Researcher: How can a small helical binder cover a surface of exposed aromatic rings while accommodating the charged residues beside them? The target is a putative bacterial pterin-4-alpha-carbinolamine dehydratase.

Target sequence: MKRLTKQDIDDQLKGLKGWEYKENYIFKNFIFQTFFEAFTLLCKAAFIAEKLDHHPDWSGVYNKVTLKLNTHDAGGVTQKDIDFAIEIEKSM

Starting 65-residue minibinder: MSEEEMVERLRARGLSDDEIAEAMRLFDRHYERLGIKGPSELTPRVADVFIKLGTAYIEYLRANQ

In silico complex, binder last:
């Protein structure tokens, strides 16, 4: 999988509200009303990771979740990372 | 993954029987919300996420007693 250029990333993030590109990853911070909702997002992310065979980093504190996506083998953001973000937004 | 294996993994993380029951109820609500029938539909990696999140949930409850 080939590393995307900044231009490619910026273009695709135009359709992905709240996703940002920083250095060599894209990320989004989610804030929910309850822990239950944050838990649900992380469960959905786990299923998407299995579906796409791409397992990004996540972190959370109670009702807040951060998803950070990159492709280690490529040293940056690839289409796998963009596709993951798209699937996350579709699941919501 | 079987319910029995989920219970065993939660016990291995130091949860009491009552805490395991609470975590399993949280999982049941999520299966329903996600449209799956139960833990048998979880791959090992997804089950690990449920176990980690369920443990974190219980630890949160302990801290806020």
């Amino acid at each position: 999988m080939k590393r995307l250029t900044k231009q490619d990333i910026d273009d695709q993030l135009k359709g992905l509200k709240g996703w940002e590109y920083k250095e060599n990853y894209i990320f989004k911070n989610f804030i929910f009303q309850t822990f239950f909702e944050a838990f649900t997002l992380l469960c959905k992310a786990a299923f998407i990771a299995e579906k796409l065979d791409h397992h990004p980093d996540w972190s959370g504190v109670y009702n807040k979740v951060t998803l950070k996506l990159n492709t280690h083998d490529a040293g940056g953001v690839t289409q796998k990372d963009i596709d993951f973000a798209i699937e996350i937004e579709k699941s919501m | 993954m079987s319910e029995e294996e989920m219970v065993e993994r939660l016990r291995a993380r130091g949860l009491s029987d009552d805490e395991i029951a609470e975590a399993m109820r949280l999982f049941d609500r999520h299966y329903e919300r996600l449209g799956i029938k139960g833990p048998s539909e979880l791959t090992p990696r997804v089950a690990d996420v449920f176990i980690k999140l369920g443990t974190a949930y219980i630890e949160y409850l302990r801290a806020n007693q």

Modeller: Every structure and outcome here is computed rather than measured. Initially, the binder's second and third helices lie against a helical stretch of the target that includes Phe35, Phe36, Phe39, Phe47 and Glu50.

Researcher: What does p.His30Val do in the binder's second helix?

Modeller: This mutant is predicted to bind better and becomes the incumbent, the design that further edits build on. His30 hydrogen-bonds to target Thr40 and the Phe36 backbone. Valine gives up those bonds, keeps touching target Phe36 and Phe39, and adds Cys43, suggesting that nonpolar packing matters more here.

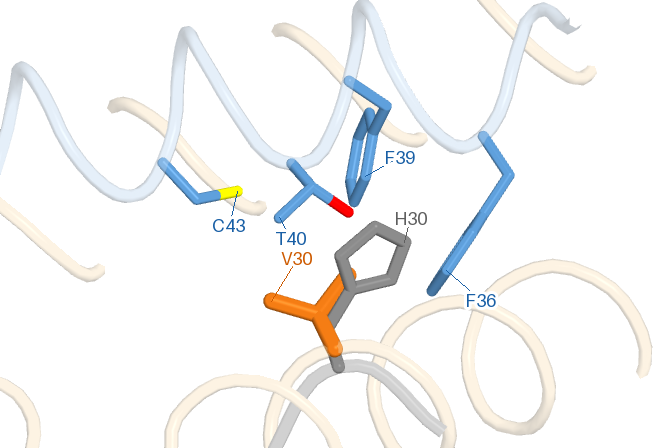
Binder edit p.His30Val is shown with the old side chain gray, the new one orange, and target Phe36, Phe39, Thr40 and Cys43 blue. Throughout, dashed lines are the polar contacts of just the one model drawn; only those that persist from model to model count as bonds in the text.

Researcher: And p.Ser16Thr + p.Val30His?

Modeller: Predicted binding is worse, so Val30 stays. Loop residue Ser16 has no consistent target contact, and the mutant cannot be placed reliably. Returning histidine to a nonpolar patch may hurt, but the edits aren't separated.

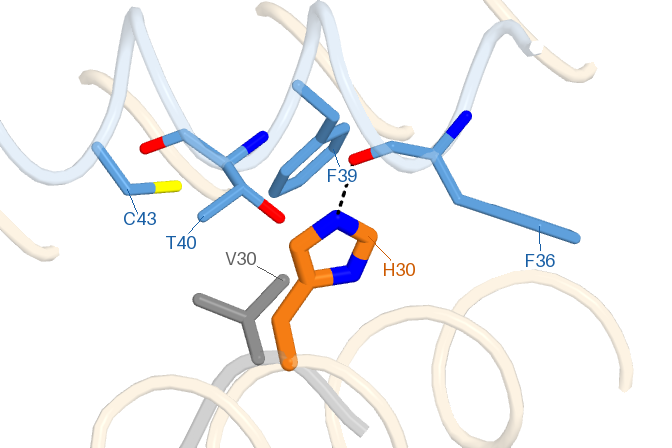
Binder edit p.Val30His appears beside target Phe36, Phe39, Thr40 and Cys43.

Researcher: What about p.Ala23Val?

Modeller: It is predicted to bind better and is kept. Neither side chain at this second-helix position makes lasting contact with the target, so the contacts don't explain the gain.

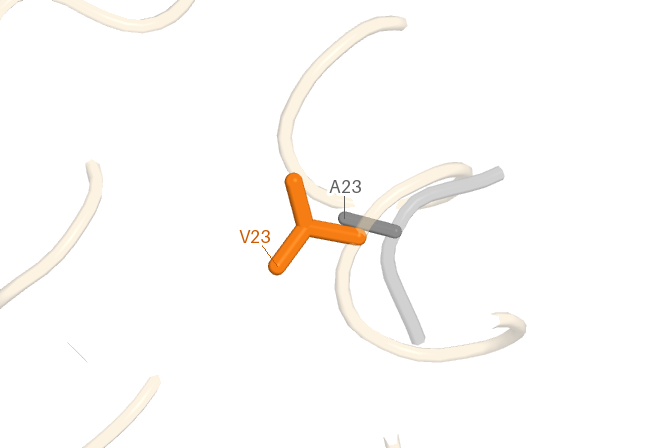
Binder edit p.Ala23Val has no target residue near enough to draw.

Researcher: In the third helix, how does p.Leu53Phe + p.Tyr57Leu fare?

Modeller: The pair is predicted to bind far worse and is dropped. Phe53 retains leucine's contacts with target Phe39, Leu42 and Trp58 but loses Cys43, while Leu57 still meets target Phe35. Binder Leu42 and Phe50 both leave target Phe47, so the altered shapes may disturb packing further along.

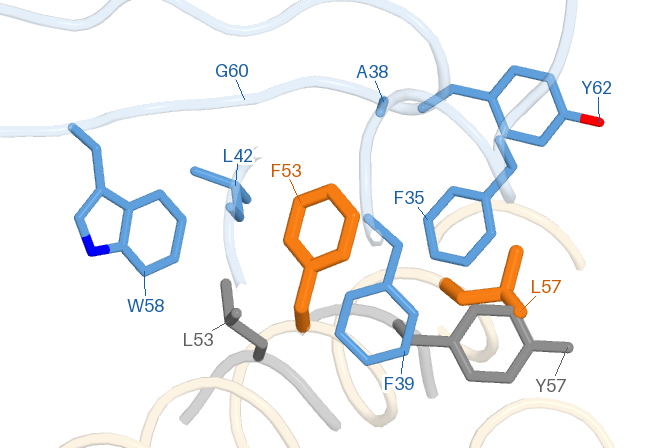
Binder edits p.Leu53Phe + p.Tyr57Leu are shown with target residues including Phe35, Phe39, Leu42 and Trp58.

Researcher: What comes of p.Leu34Gln + p.Thr43Tyr + p.Leu53Phe?

Modeller: Far worse predicted binding, with no dependable bound arrangement. In the incumbent, which stays, Leu34 touches target Lys44 and Phe47, Thr43 hydrogen-bonds to target Glu50, and Leu53 sits by target Phe39. Added polarity at 34 or bulk at 43 or 53 could each be responsible.

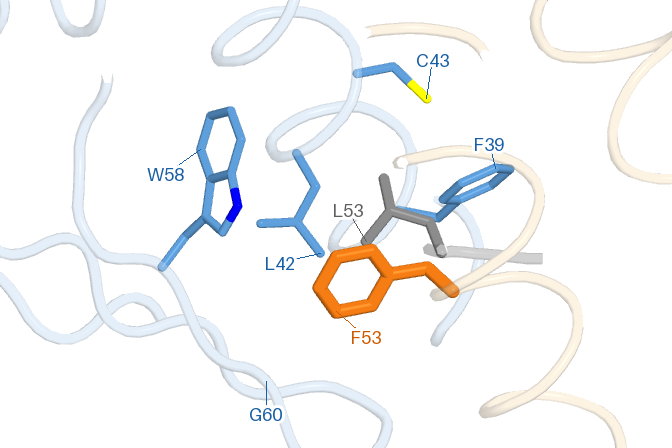
Binder edit p.Leu53Phe is shown among target Phe39, Leu42, Cys43, Trp58 and Gly60.

Researcher: And p.Arg45Trp + p.Val46Ile + p.Leu53Trp?

Modeller: This third-helix mutant is predicted to bind better and takes over. Trp45 adds target Ala46, Ala49 and Trp58 to arginine's contacts. Ile46, like valine, meets target Ala46, Phe47 and Glu50. Trp53 trades target Cys43 and Trp58 for Ser59 and Gly60. Larger nonpolar surfaces may help, though no single edit can take the credit.

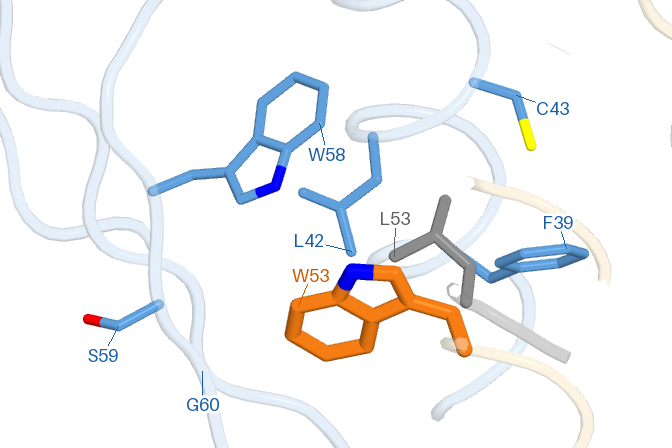
Binder edit p.Leu53Trp appears with target Phe39, Leu42, Cys43, Trp58, Ser59 and Gly60.

Researcher: What does p.Arg33Phe do in the second helix?

Modeller: It is predicted to bind far worse, so Arg33 remains. The ring keeps arginine's contact with target Phe36 and adds Thr40, but binder Ile36 loses target Phe47. A flexible, charged side chain may suit this position better than a rigid ring.

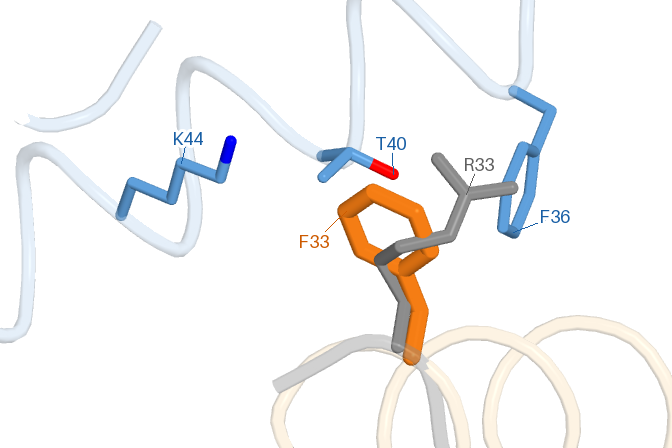
Binder edit p.Arg33Phe is shown near target Phe36, Thr40 and Lys44.

Researcher: How about p.Ile36Trp + p.Tyr60Leu?

Modeller: The incumbent stays, because this mutant is predicted to bind far worse. Loop residue Ile36 rests on target Phe47, and third-helix Tyr60 on target Tyr62. The mutant's placement is too uncertain to show which contact suffers.

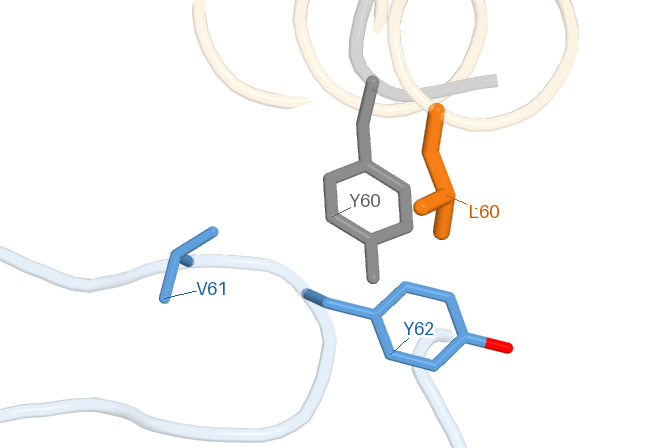
Binder edit p.Tyr60Leu appears beside target Val61 and Tyr62.

Researcher: And p.Tyr60Ile?

Modeller: Predicted binding is far worse, and tyrosine stays. Isoleucine only grazes target Tyr62, and binder Arg33 loses target Phe36. A flat ring probably meets that target tyrosine better than a short, branched chain does.

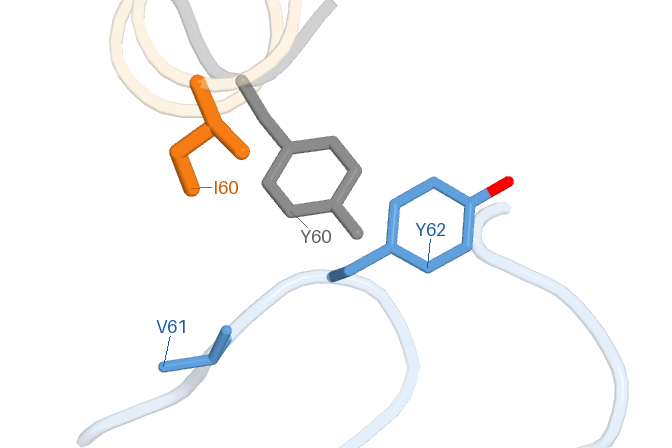
Binder edit p.Tyr60Ile is shown with target Val61 and Tyr62.

Researcher: What happens with p.Glu41Arg?

Modeller: It is predicted to bind worse and is set aside. Both versions of this loop residue merely brush target Phe47, leaving the cost of the charge reversal unexplained.

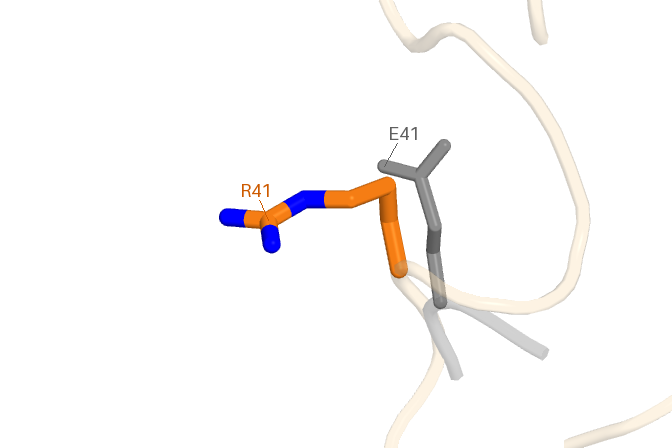
Binder edit p.Glu41Arg is shown with no target residue in drawing range.

Researcher: What about p.Val30Ser + p.Ile46Lys?

Modeller: Together they are predicted to bind far worse, and neither is kept. Val30 covers target Phe36, Phe39 and Cys43, while Ile46 covers target Ala46, Phe47 and Glu50. No trustworthy complex emerges, plausibly because burying a hydroxyl or a charge against mostly nonpolar surface costs favorable interactions with water.

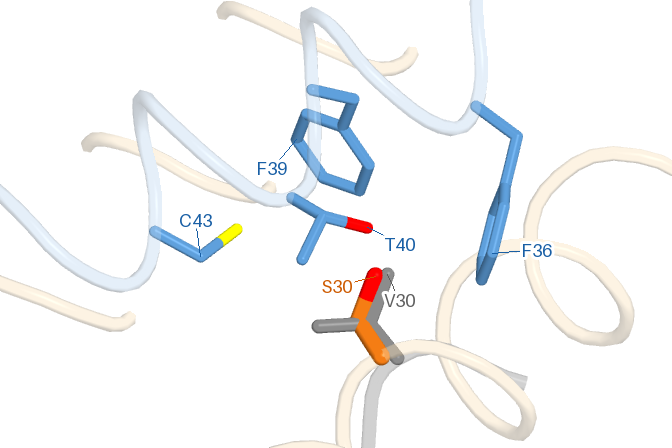
Binder edit p.Val30Ser is overlaid on the earlier design's pose, beside target Phe36, Phe39, Thr40 and Cys43.

Researcher: And p.Trp45Arg?

Modeller: This mutant is predicted to bind better and becomes the incumbent. Arginine gives up target Ala46, Ala49 and Trp58 but forms a salt bridge with Glu50 and a hydrogen bond to His55, although binder Thr43 loses its bond to target Glu50. Charge pairing seems worth more here than broad coverage. The earlier triple mutant's gain therefore appears to come from Ile46, Trp53 or both.

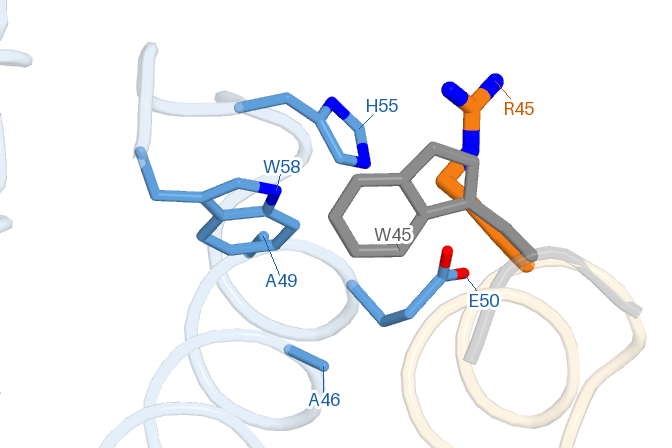
Binder edit p.Trp45Arg appears among target Ala46, Ala49, Glu50, His55 and Trp58.

Researcher: How does p.Trp53Gly + p.Tyr60His fare?

Modeller: Predicted binding is better, and both edits carry forward. Glycine surrenders tryptophan's packing and only skims target Phe35 and Phe39, while His60 keeps a ring against target Tyr62. Binder Thr43 regains its bond to target Glu50, and binder Val49 shifts from target Trp58 to Leu42. Removing bulk may let the helix settle differently, but neither edit is isolated.

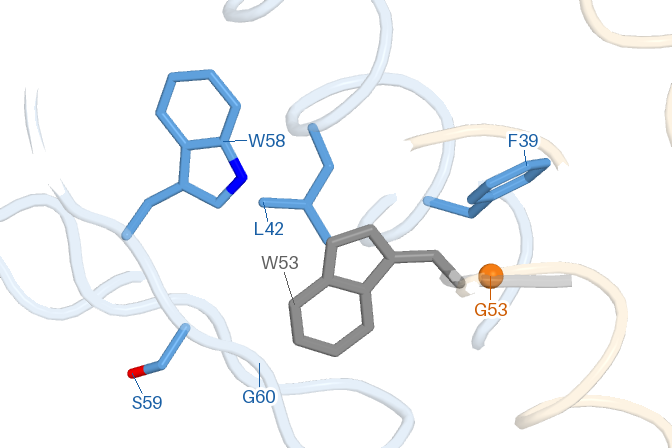
Binder edit p.Trp53Gly is shown with target Phe39, Leu42, Trp58, Ser59 and Gly60.

Researcher: What does p.Phe50Lys do?

Modeller: It is predicted to bind far worse, so Phe50 stays. This third-helix ring lies against target Phe39 and Cys43, whereas lysine scarcely reaches Phe39. Binder Arg45 also loses its salt bridge. A charge probably fits poorly in this hydrophobic center.

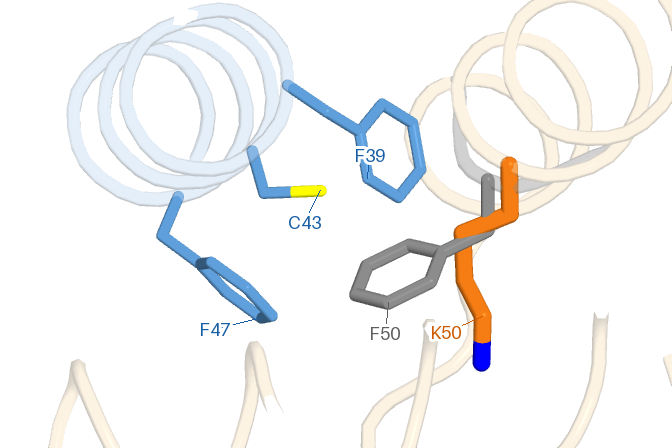
Binder edit p.Phe50Lys appears near target Phe39, Cys43 and Phe47.

Researcher: And p.Leu42Phe, in the binder's loop?

Modeller: Predicted binding is essentially unchanged, and leucine remains. Either side chain contacts target Phe47, suggesting that both supply enough nonpolar surface. A new contact between binder Leu34 and target Thr40 brings no evident benefit.

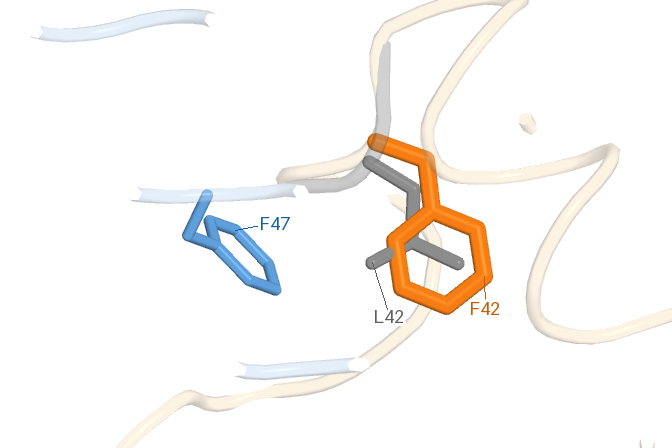
Binder edit p.Leu42Phe is shown beside target Phe47.

Researcher: What about p.Gly53Asp + p.His60Ile?

Modeller: This mutant is predicted to bind far worse and is dropped. Asp53 presses against target Phe39 and Leu42, Ile60 still touches target Tyr62, and binder Thr43 loses its hydrogen bond. A carboxylate among nonpolar groups could hurt, as could losing the ring at 60.

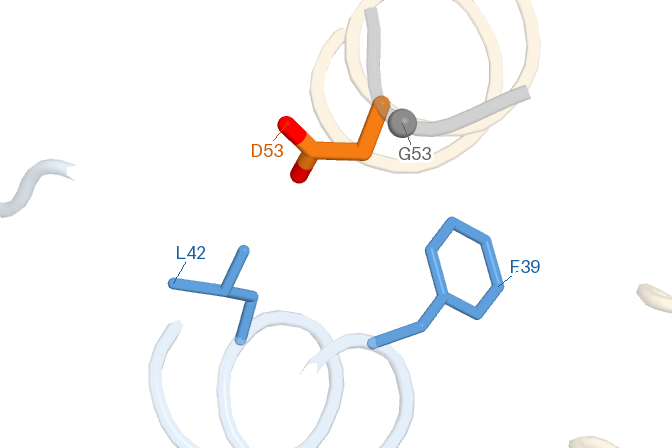
Binder edit p.Gly53Asp appears with target Phe39 and Leu42.

Researcher: Which design is best overall?

Modeller: The one carrying p.Ala23Val + p.His30Val + p.Val46Ile + p.Leu53Gly + p.Tyr60His. It is predicted to bind far better than the start, with a confidently modelled interface.

Final sequence: MSEEEMVERLRARGLSDDEIAEVMRLFDRVYERLGIKGPSELTPRIADVFIKGGTAYIEHLRANQ

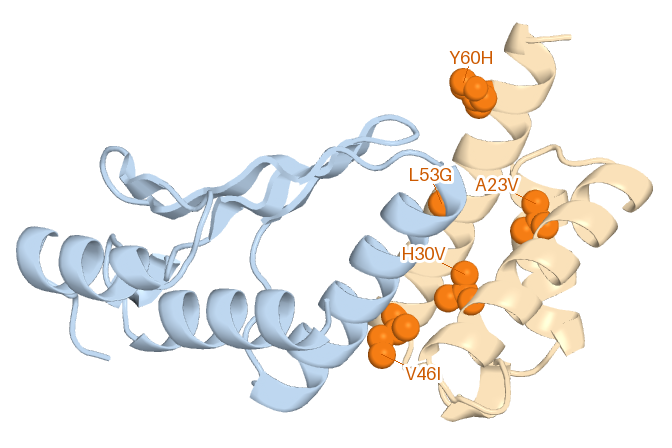
The final complex shows the target in pale blue and the binder in pale orange, with side chains that differ from the start as orange spheres.

Researcher: What does this target want from a binder?

Modeller: The predictions favor a nonpolar center, with binder Val30, Ile46 and Phe50 covering target Phe36, Phe39, Cys43, Ala46 and Phe47, supported by binder Leu34, Ile36 and Leu42. Beside it, they favor polar partners for target Glu50: binder Arg45 for a salt bridge and Thr43 for a hydrogen bond. Binder position 60 does best with a ring, tyrosine or histidine, against target Tyr62, while position 53 needs no large side chain, at least alongside His60.

The predictions argue against polar or charged residues in the center, branched aliphatic ones at 60, and arginine at 41. They also discourage adding aromatic bulk merely to gain contacts, since arginine outperforms phenylalanine at 33 and tryptophan at 45.